# Side-chain replacements in a nanobody designed against a DUF6912 protein

The target is a DUF6912 family protein from *Gleimia hominis*, or possibly one domain of it. The site is mostly helical, with acidic side chains set among nonpolar ones and a short loop alongside.

Target sequence: MRVFLPITAQELQLSTPPQREYYAPKADATGAADQEIAEYEATMEACLASLELIRDRGDFTRRCVLAVDLPNQGPIQWSDVVAILIDDPHVSSLVNAACQAQTQDAADKAVAALYNHLPLWYDISERERLIYQVGADL

Starting nanobody (VHH) sequence: EVQLVESGGGLVQAGGSLGLSCSASGLTVRYNYTGWYRQAPGKQREFVARIGLMGGTNYADTVKGRFTISRDNAKNTVYLQMNSLKPEDTAVYYCSSRSLLGKDYWGQGTLVTVSS

Computed backbone of the complex, before any changes:
């Protein structure tokens, strides 16, 4: 079963992925062909969770989500990860605005601004390259 | 200033139905996690239902198939339709919303009493 695990971009360098709440696409009776829509919705819920992680920790301002094929048992390993979804660098200013928000109005506007920004999809084989890019931007 | 105002509570017979509303001001329900909790006398507050950013819904096992959460973004309102009510559903029902700011907002609650 494919799920979407919220992380921060800095966590890409960890020896194992963080073990935390993830978001599964809903099996919906409204359409057998709706798997792409369900994955999109789960991805965007995970993106909001990633935004909260970044804000809480003061981490690098690009939302990051792992697409994971869940193992039958045990913790998630990097071998279970199929893709890394990470914000385009041009979105970083919007993520920073969300991290800086101090009023509910500013928070709502910041989430609204990110609402339609789908992160870029990278195959897991690109993990080492993405780690390097994040380190260079720090 | 964030306010969540519940309405629609009351007395209903077992097997009956009741609809609750949560009207929000100072917070946009579309961009926040908004849901329902309940607290029976002498018990801990428990989760009932939540609706996510993209409209995904979650329910406590005790209410699955009987309760439906929905959202009207134009009215900035979240609803809880409760069907097949049982005496065990008697509680004060609270609307709650979790903000990106890390704050949890709560309404004052609306009493639902289910009589046999």
């Amino acid at each position: 079963m494919r799920v979407f695990l919220p992380i921060t971009a800095q966590e890409l360098q960890l020896s194992t992925p963080p073990q935390r709440e993830y978001y599964a696409p809903k099996a919906d009776a409204t359409g057998a062909a709706d798997q792409e829509i369900a994955e999109y919705e789960a991805t965007m819920e995970a993106c909001l969770a990633s935004l909260e992680l970044i804000r809480d920790r003061g981490d690098f301002t690009r939302r990051c989500v792992l697409a994971v094929d869940l193992p039958n048992q045990g913790p998630i390993q990097w071998s279970d990860v199929v893709a890394i979804l990470i914000d385009d660098p041009h979105v970083s200013s919007l993520v920073n605005a969300a991290c800086q928000a101090q009023t509910q109005d500013a928070a709502d506007k910041a989430v609204a601004a990110l609402y339609n920004h789908l992160p870029l999809w990278y195959d897991i084989s690109e993990r080492e390259r993405l780690i390097y890019q994040v380190g260079a931007d720090l | 200033e964030v306010q969540l105002v519940e309405s629609g509570g009351g007395l209903v017979q077992a097997g009956g139905s009741l609809g609750l509303s949560c009207s929000a001001s100072g917070l946009t329900v579309r961009y926040n996690y908004t849901g329902w909790y309940r607290q029976a006398p002498g018990k801990q507050r428990e989760f009932v239902a939540r609706i996510g950013l993209m409209g995904g819904t979650n329910y406590a096992d005790t209410v699955k198939g009987r309760f439906t959460i929905s959202r009207d973004n134009a009215k900035n309102t979240v609803y809880l339709q409760m069907n097949s009510l049982k005496p065990e559903d008697t509680a004060v029902y609270y609307c709650s919303s979790r903000s990106l700011l890390g704050k949890d907002y709560w309404g004052q609650g609306t009493l639902v009493t289910v009589s046999s």

All structures and effects on binding described here are computed predictions, not measurements. Residues are numbered sequentially along each chain, not by an antibody scheme. Each step alters the working design, the best binder up to that point.

At the start, the binder's CDR1 lies against the target helix carrying Gln104, Asp108 and Tyr115. CDR2 meets the helix around target Glu45, and CDR3 reaches target Leu51, Arg55 and the loop from Ala101 to Thr103.

## The Glu45 helix and its surroundings

Step 1 changes binder Met54 to Phe. The methionine rests against target Tyr40, Glu41, Met44, Glu45 and Tyr115, and its backbone hydrogen-bonds to Glu45. Compared with the starting design, predicted binding is stronger, and Phe54 is carried forward. The phenylalanine keeps all these contacts except Tyr40, while binder Leu53 trades packing against target Tyr115 for a backbone hydrogen bond to it. A rigid ring may fill this surface better than a flexible chain.

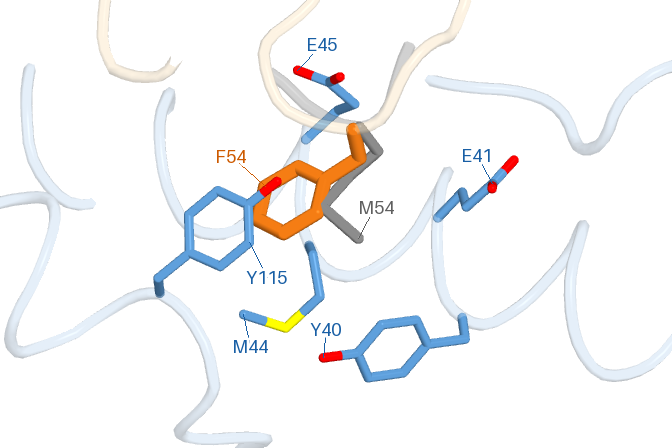
Binder Met54 to Phe, with the old side chain in gray, the new one in orange, and target Tyr40, Glu41, Met44, Glu45 and Tyr115 in blue. Only one of the repeated predictions is pictured each time, with dashes for its possible hydrogen bonds; the discussion ignores those that don't recur across predictions.

Step 2 changes binder Arg30 to Ser and Ser99 to Lys. Arg30 lies against target Tyr115, and Ser99 hydrogen-bonds to target Gln104. If the binder takes on both replacements, its engagement with the target is predicted to be severely impaired, so neither is kept. The binder cannot be placed reliably, leaving no contacts to interpret. Lysine may be too long for the serine's space, but either replacement could be responsible.

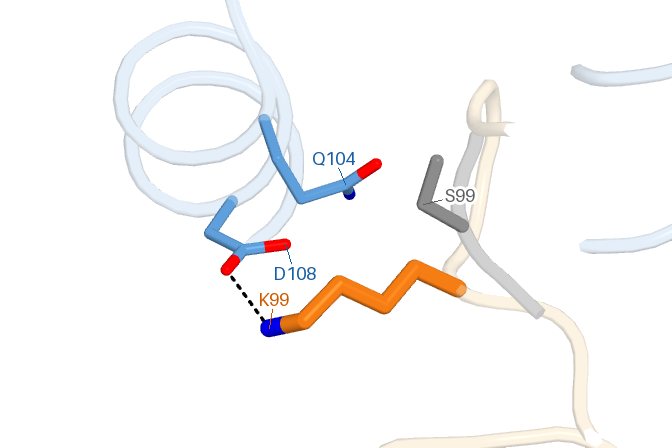
Binder Ser99 to Lys, with target Gln104 and Asp108.

Step 3 changes binder Tyr33 to Lys. The tyrosine hydrogen-bonds to target Glu45 and touches both Glu45 and Leu48. With this replacement, the complex is expected to form more readily, and Lys33 joins the working design. The lysine still touches target Leu48 and makes a salt bridge with target Glu52. A positive charge probably suits this glutamate-rich helix better than a neutral hydroxyl does.

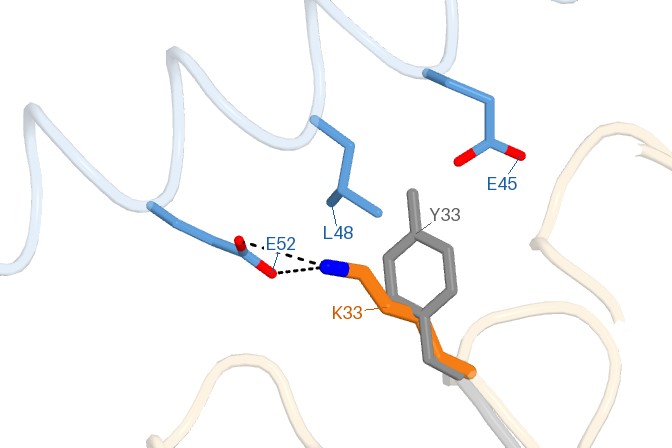
Binder Tyr33 to Lys, with target Glu45, Leu48 and Glu52.

Step 4 changes binder Leu53 to Pro. The leucine side chain meets target Leu48, and its backbone hydrogen-bonds to target Glu45 and Tyr115. For this replacement, the model expects binding to fall, and Leu53 stays. Proline retains the Leu48 and Tyr115 contacts but loses the bond to Glu45, and binder Lys33 comes away from Leu48. The likely cause is that proline has no backbone NH to donate to a carboxylate.

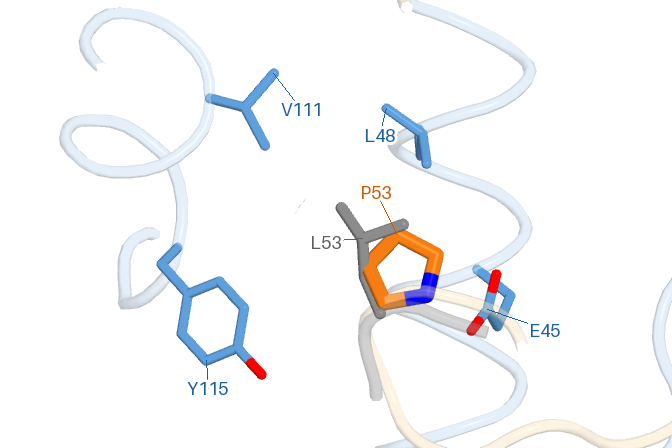
Binder Leu53 to Pro, with target Glu45, Leu48, Val111 and Tyr115.

Step 5 changes binder Leu53 to Lys and Leu101 to Thr. Leu53 has the contacts just described, while Leu101 lies across target Ala101, Gln102, Thr103, Gln104 and Ala107. Against the working design, predicted binding is much weaker, and both leucines remain. No dependable arrangement of the complex emerges. A short, polar threonine may cover the target loop poorly, although its effect cannot be separated from the lysine's.

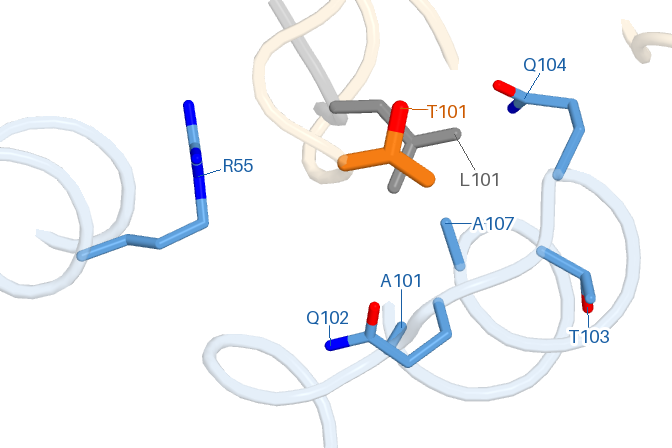
Binder Leu101 to Thr, with target Arg55, Ala101 through Gln104, and Ala107.

## The helical face under CDR1 and CDR2

Step 6 changes binder Tyr31 to Met. The tyrosine covers target Asp108, Val111, Ala112 and Tyr115. If the binder takes on methionine here, its modelled engagement is impaired, so Tyr31 is retained. Methionine reaches the same residues. Elsewhere, binder Thr28 gains packing against target Asp108, binder Arg30 gains a hydrogen bond to target Tyr115, and binder Leu101 leaves target Ala101. These contacts do not explain the decline, though a flat ring may fit the helix more closely.

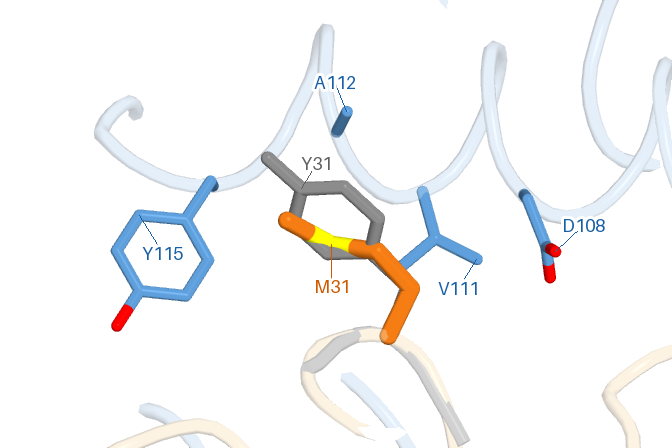
Binder Tyr31 to Met, with target Asp108, Val111, Ala112 and Tyr115.

Step 7 changes binder Arg30 to Lys and Gly52 to Leu. The arginine leans on target Tyr115, and the glycine only grazes target Glu45. With both replacements, the complex is predicted to form more readily, and the pair enters the working design. Lys30 keeps the Tyr115 contact and Leu52 settles against target Tyr23 and Glu45, although binder Lys33 loses touch with target Leu48. Leucine plausibly fills space that glycine leaves empty, but this step cannot assign the gain to either replacement.

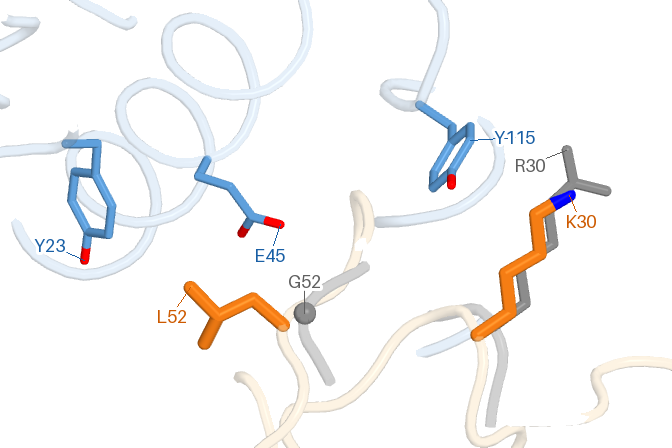
Binder Gly52 to Leu and Arg30 to Lys, with target Tyr23, Glu45 and Tyr115.

Step 8 changes binder Tyr31 to Val and Lys33 to His. Tyr31 covers the target patch from Asp108 to Tyr115, and Lys33 pairs with target Glu52. Here the model expects binding to fall sharply, and the working design is unchanged. Valine touches the same residues as tyrosine. Histidine hydrogen-bonds to target Glu45 and meets target Leu48, but the salt bridge is gone. Losing the ring, the charge or both may account for the result.

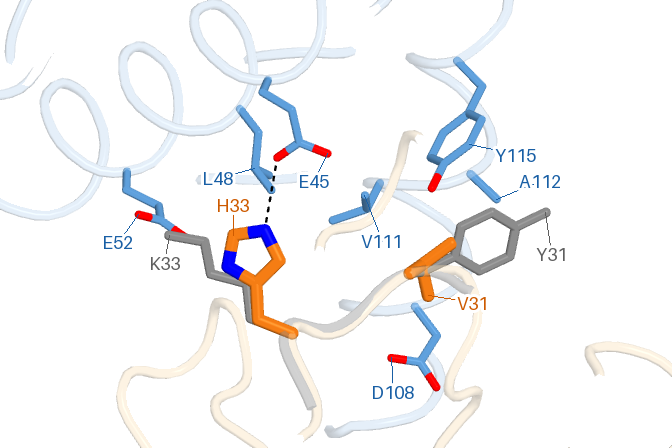
Binder Tyr31 to Val and Lys33 to His, with target Glu45, Leu48, Glu52, Asp108, Val111, Ala112 and Tyr115.

Step 9 changes binder Gly26 to Ser and Tyr31 to Ser. The glycine just brushes target Gln104 and Asp108, whereas the tyrosine sits on its helical patch. Relative to the working design, predicted binding is far weaker, and the pair is discarded. Neither serine holds a consistent contact with the target. Binder Leu53 also loses its bond to target Tyr115, and binder Leu100 its contact with target Ala107. Removal of the ring is a plausible cause, though it is not isolated here.

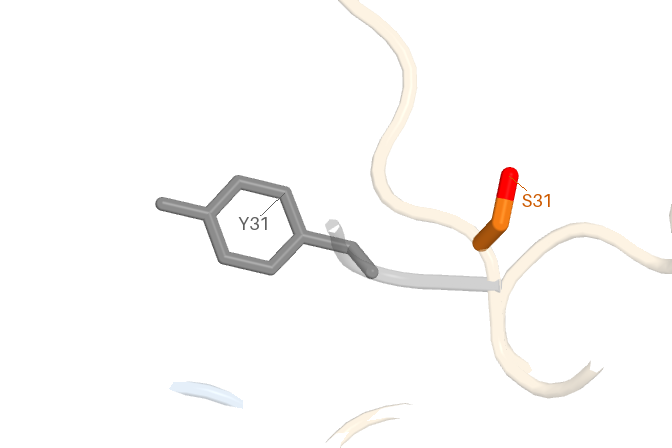
Binder Tyr31 to Ser, with the earlier binder superimposed on the new pose and no target residue near enough to draw.

Step 10 changes binder Leu53 to Ser. The leucine touches target Leu48 and bonds through its backbone to target Glu45 and Tyr115. If the binder takes on serine, its engagement is expected to be roughly preserved, and the working design keeps Leu53. Serine gives up Leu48 but holds both backbone bonds, while binder Leu101 gains contact with target Gln104. Together with the proline result, this suggests that the backbone matters more here than the side chain.

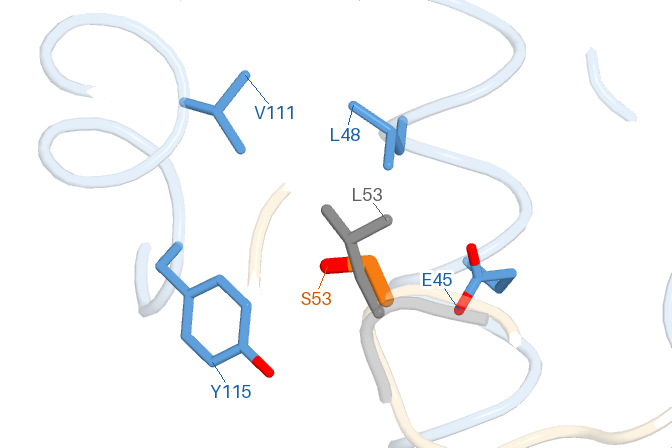
Binder Leu53 to Ser, with target Glu45, Leu48, Val111 and Tyr115.

Step 11 changes binder Tyr31 to Ile, replacing the ring that spans target Asp108, Val111, Ala112 and Tyr115. After this replacement, the complex is predicted to form much less readily, so Tyr31 stays. Isoleucine reaches only Asp108 and Val111. CDR2 contacts shift too: binder Leu53 leaves target Leu48 and touches Tyr115 without bonding to it, and binder Phe54 exchanges packing against target Glu45 for Tyr40. A shorter, β-branched side chain seems unable to stand in for the ring and may unsettle the neighboring loop.

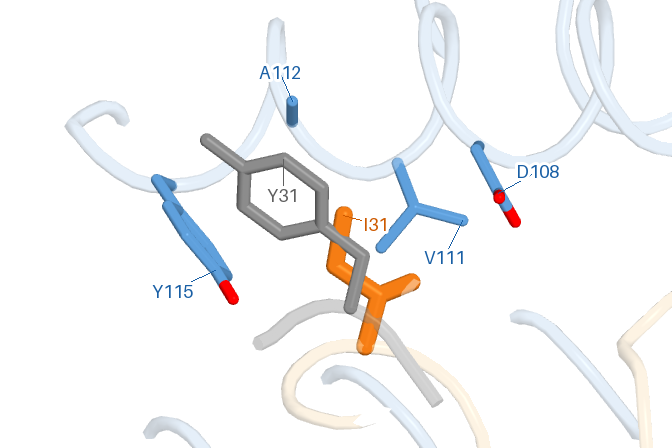
Binder Tyr31 to Ile, with target Asp108, Val111, Ala112 and Tyr115.

Step 12 changes binder Lys30 to Arg and Tyr31 to Asp. Both old residues touch target Tyr115, and the tyrosine also covers Asp108, Val111 and Ala112. For this pair, the model expects binding to fall, and neither is adopted. Both new residues hydrogen-bond to Tyr115, the arginine through its backbone, while binder Leu53 loses its own bond there. Asp31 lies against target Val111 and Asp108, bringing like charges together. Repulsion and the missing ring may outweigh the new bonds, although the arginine's share is unknown.

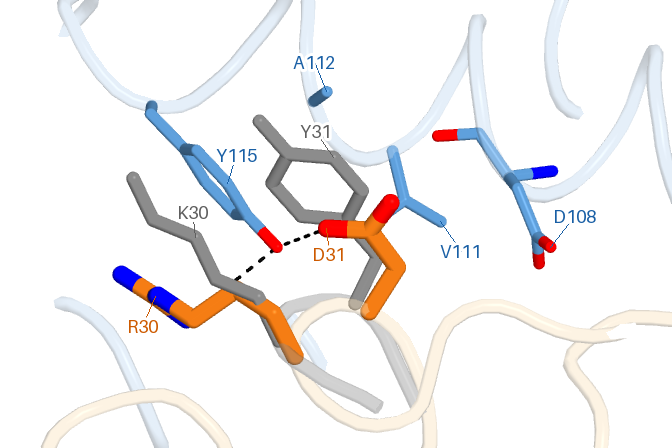
Binder Tyr31 to Asp and Lys30 to Arg, with target Asp108, Val111, Ala112 and Tyr115.

## The surface under CDR3

Step 13 changes binder Ser99 to Leu and Leu101 to His. Ser99 hydrogen-bonds to target Gln104, and Leu101 rests on target Ala101, Gln102, Thr103 and Ala107. Against the working design, computed binding is much weaker, and both replacements are dropped. Leu99 touches Gln104 without bonding, and His101 makes only glancing contacts. Binder Tyr105 also loses its bond and packing with Gln104, and binder Leu100 leaves Ala107. Lost polar partners and looser packing may both contribute.

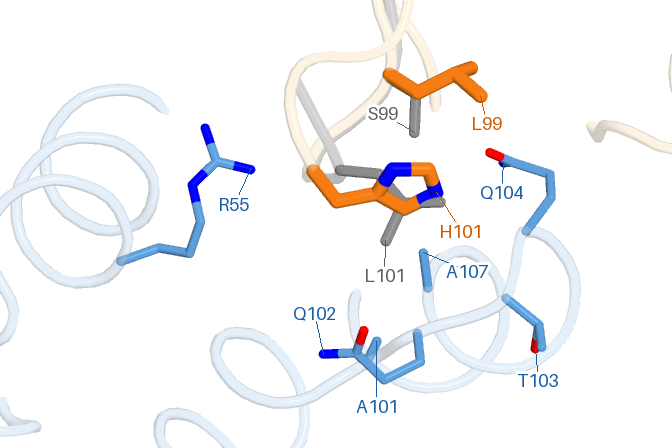
Binder Leu101 to His and Ser99 to Leu, with target Arg55, Ala101 through Gln104, and Ala107.

Step 14 changes binder Leu52 to Pro and Leu100 to Phe. Leu52 touches target Tyr23 and Glu45. Leu100 sits among target Leu51, Glu52, Arg55, Ala98, Ala107 and Val111, with a backbone bond to Arg55. If the binder takes on both, its engagement is predicted to be impaired, so the leucines stay. Proline loses Tyr23 and scarcely reaches Glu45, phenylalanine keeps everything but Ala107, and binder Tyr105 parts from target Gln104. A gap at position 52 or excess bulk at position 100 could be responsible.

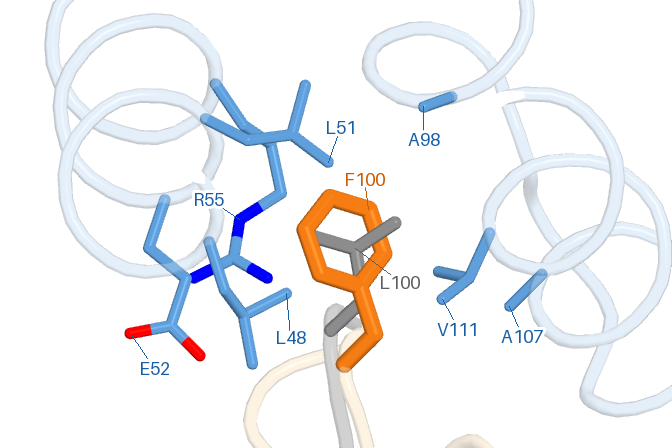
Binder Leu100 to Phe, with target Leu48, Leu51, Glu52, Arg55, Ala98, Ala107 and Val111.

Step 15 changes binder Leu101 to Gln. The leucine covers target Ala101 through Thr103, along with Ala107. With this replacement, the complex is expected to form less readily, and Leu101 is retained. Glutamine hydrogen-bonds to the target backbone at Gln102 and Gln104 and still touches Thr103 and Ala107. However, binder Leu100 loses packing against target Arg55 and Ala107, as does binder Tyr105 against Gln104. The new bonds probably do not repay the lost packing and the cost of removing water from an amide.

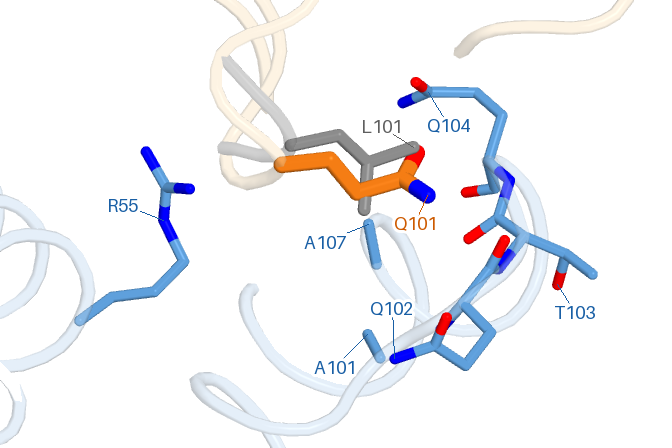
Binder Leu101 to Gln, with target Arg55, Ala101 through Gln104, and Ala107.

## The whole interface

The best design is the one from step 7, which carries Arg30 to Lys, Tyr33 to Lys, Gly52 to Leu and Met54 to Phe. It is predicted to bind far better than the starting nanobody, and its interface is modelled with confidence.

Final sequence: EVQLVESGGGLVQAGGSLGLSCSASGLTVKYNKTGWYRQAPGKQREFVARILLFGGTNYADTVKGRFTISRDNAKNTVYLQMNSLKPEDTAVYYCSSRSLLGKDYWGQGTLVTVSS

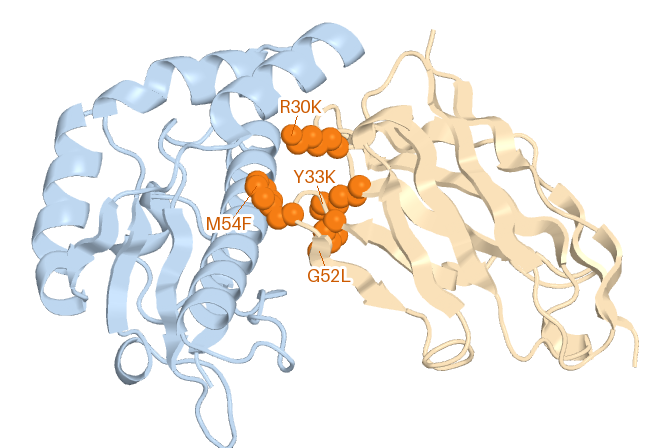
The final complex, with the target in pale blue, the binder in pale orange, and side chains that differ from the start as orange spheres.

In CDR1, the predictions favor tyrosine at binder position 31, covering target Asp108, Val111, Ala112 and Tyr115, although no other aromatic residue is tried there. They also favor a positive charge at position 33, facing target Glu52. In CDR2, they favor phenylalanine at position 54 and a backbone at position 53 that can bond to target Glu45. Leucine at position 52 is favored jointly with lysine at position 30.

In CDR3, the predictions favor leucine at binder position 101. Leucine at position 100 and a small hydrogen-bonding residue at position 99 also appear suitable, on the evidence of paired replacements only. Binder Thr28, Asn32 and Tyr105, which are never varied, supply further hydrogen bonds to target Gln104 or Asp108. The choices the predictions argue against are aliphatic, small or acidic residues at position 31, proline at position 53, and polar residues at position 101, even ones that add hydrogen bonds.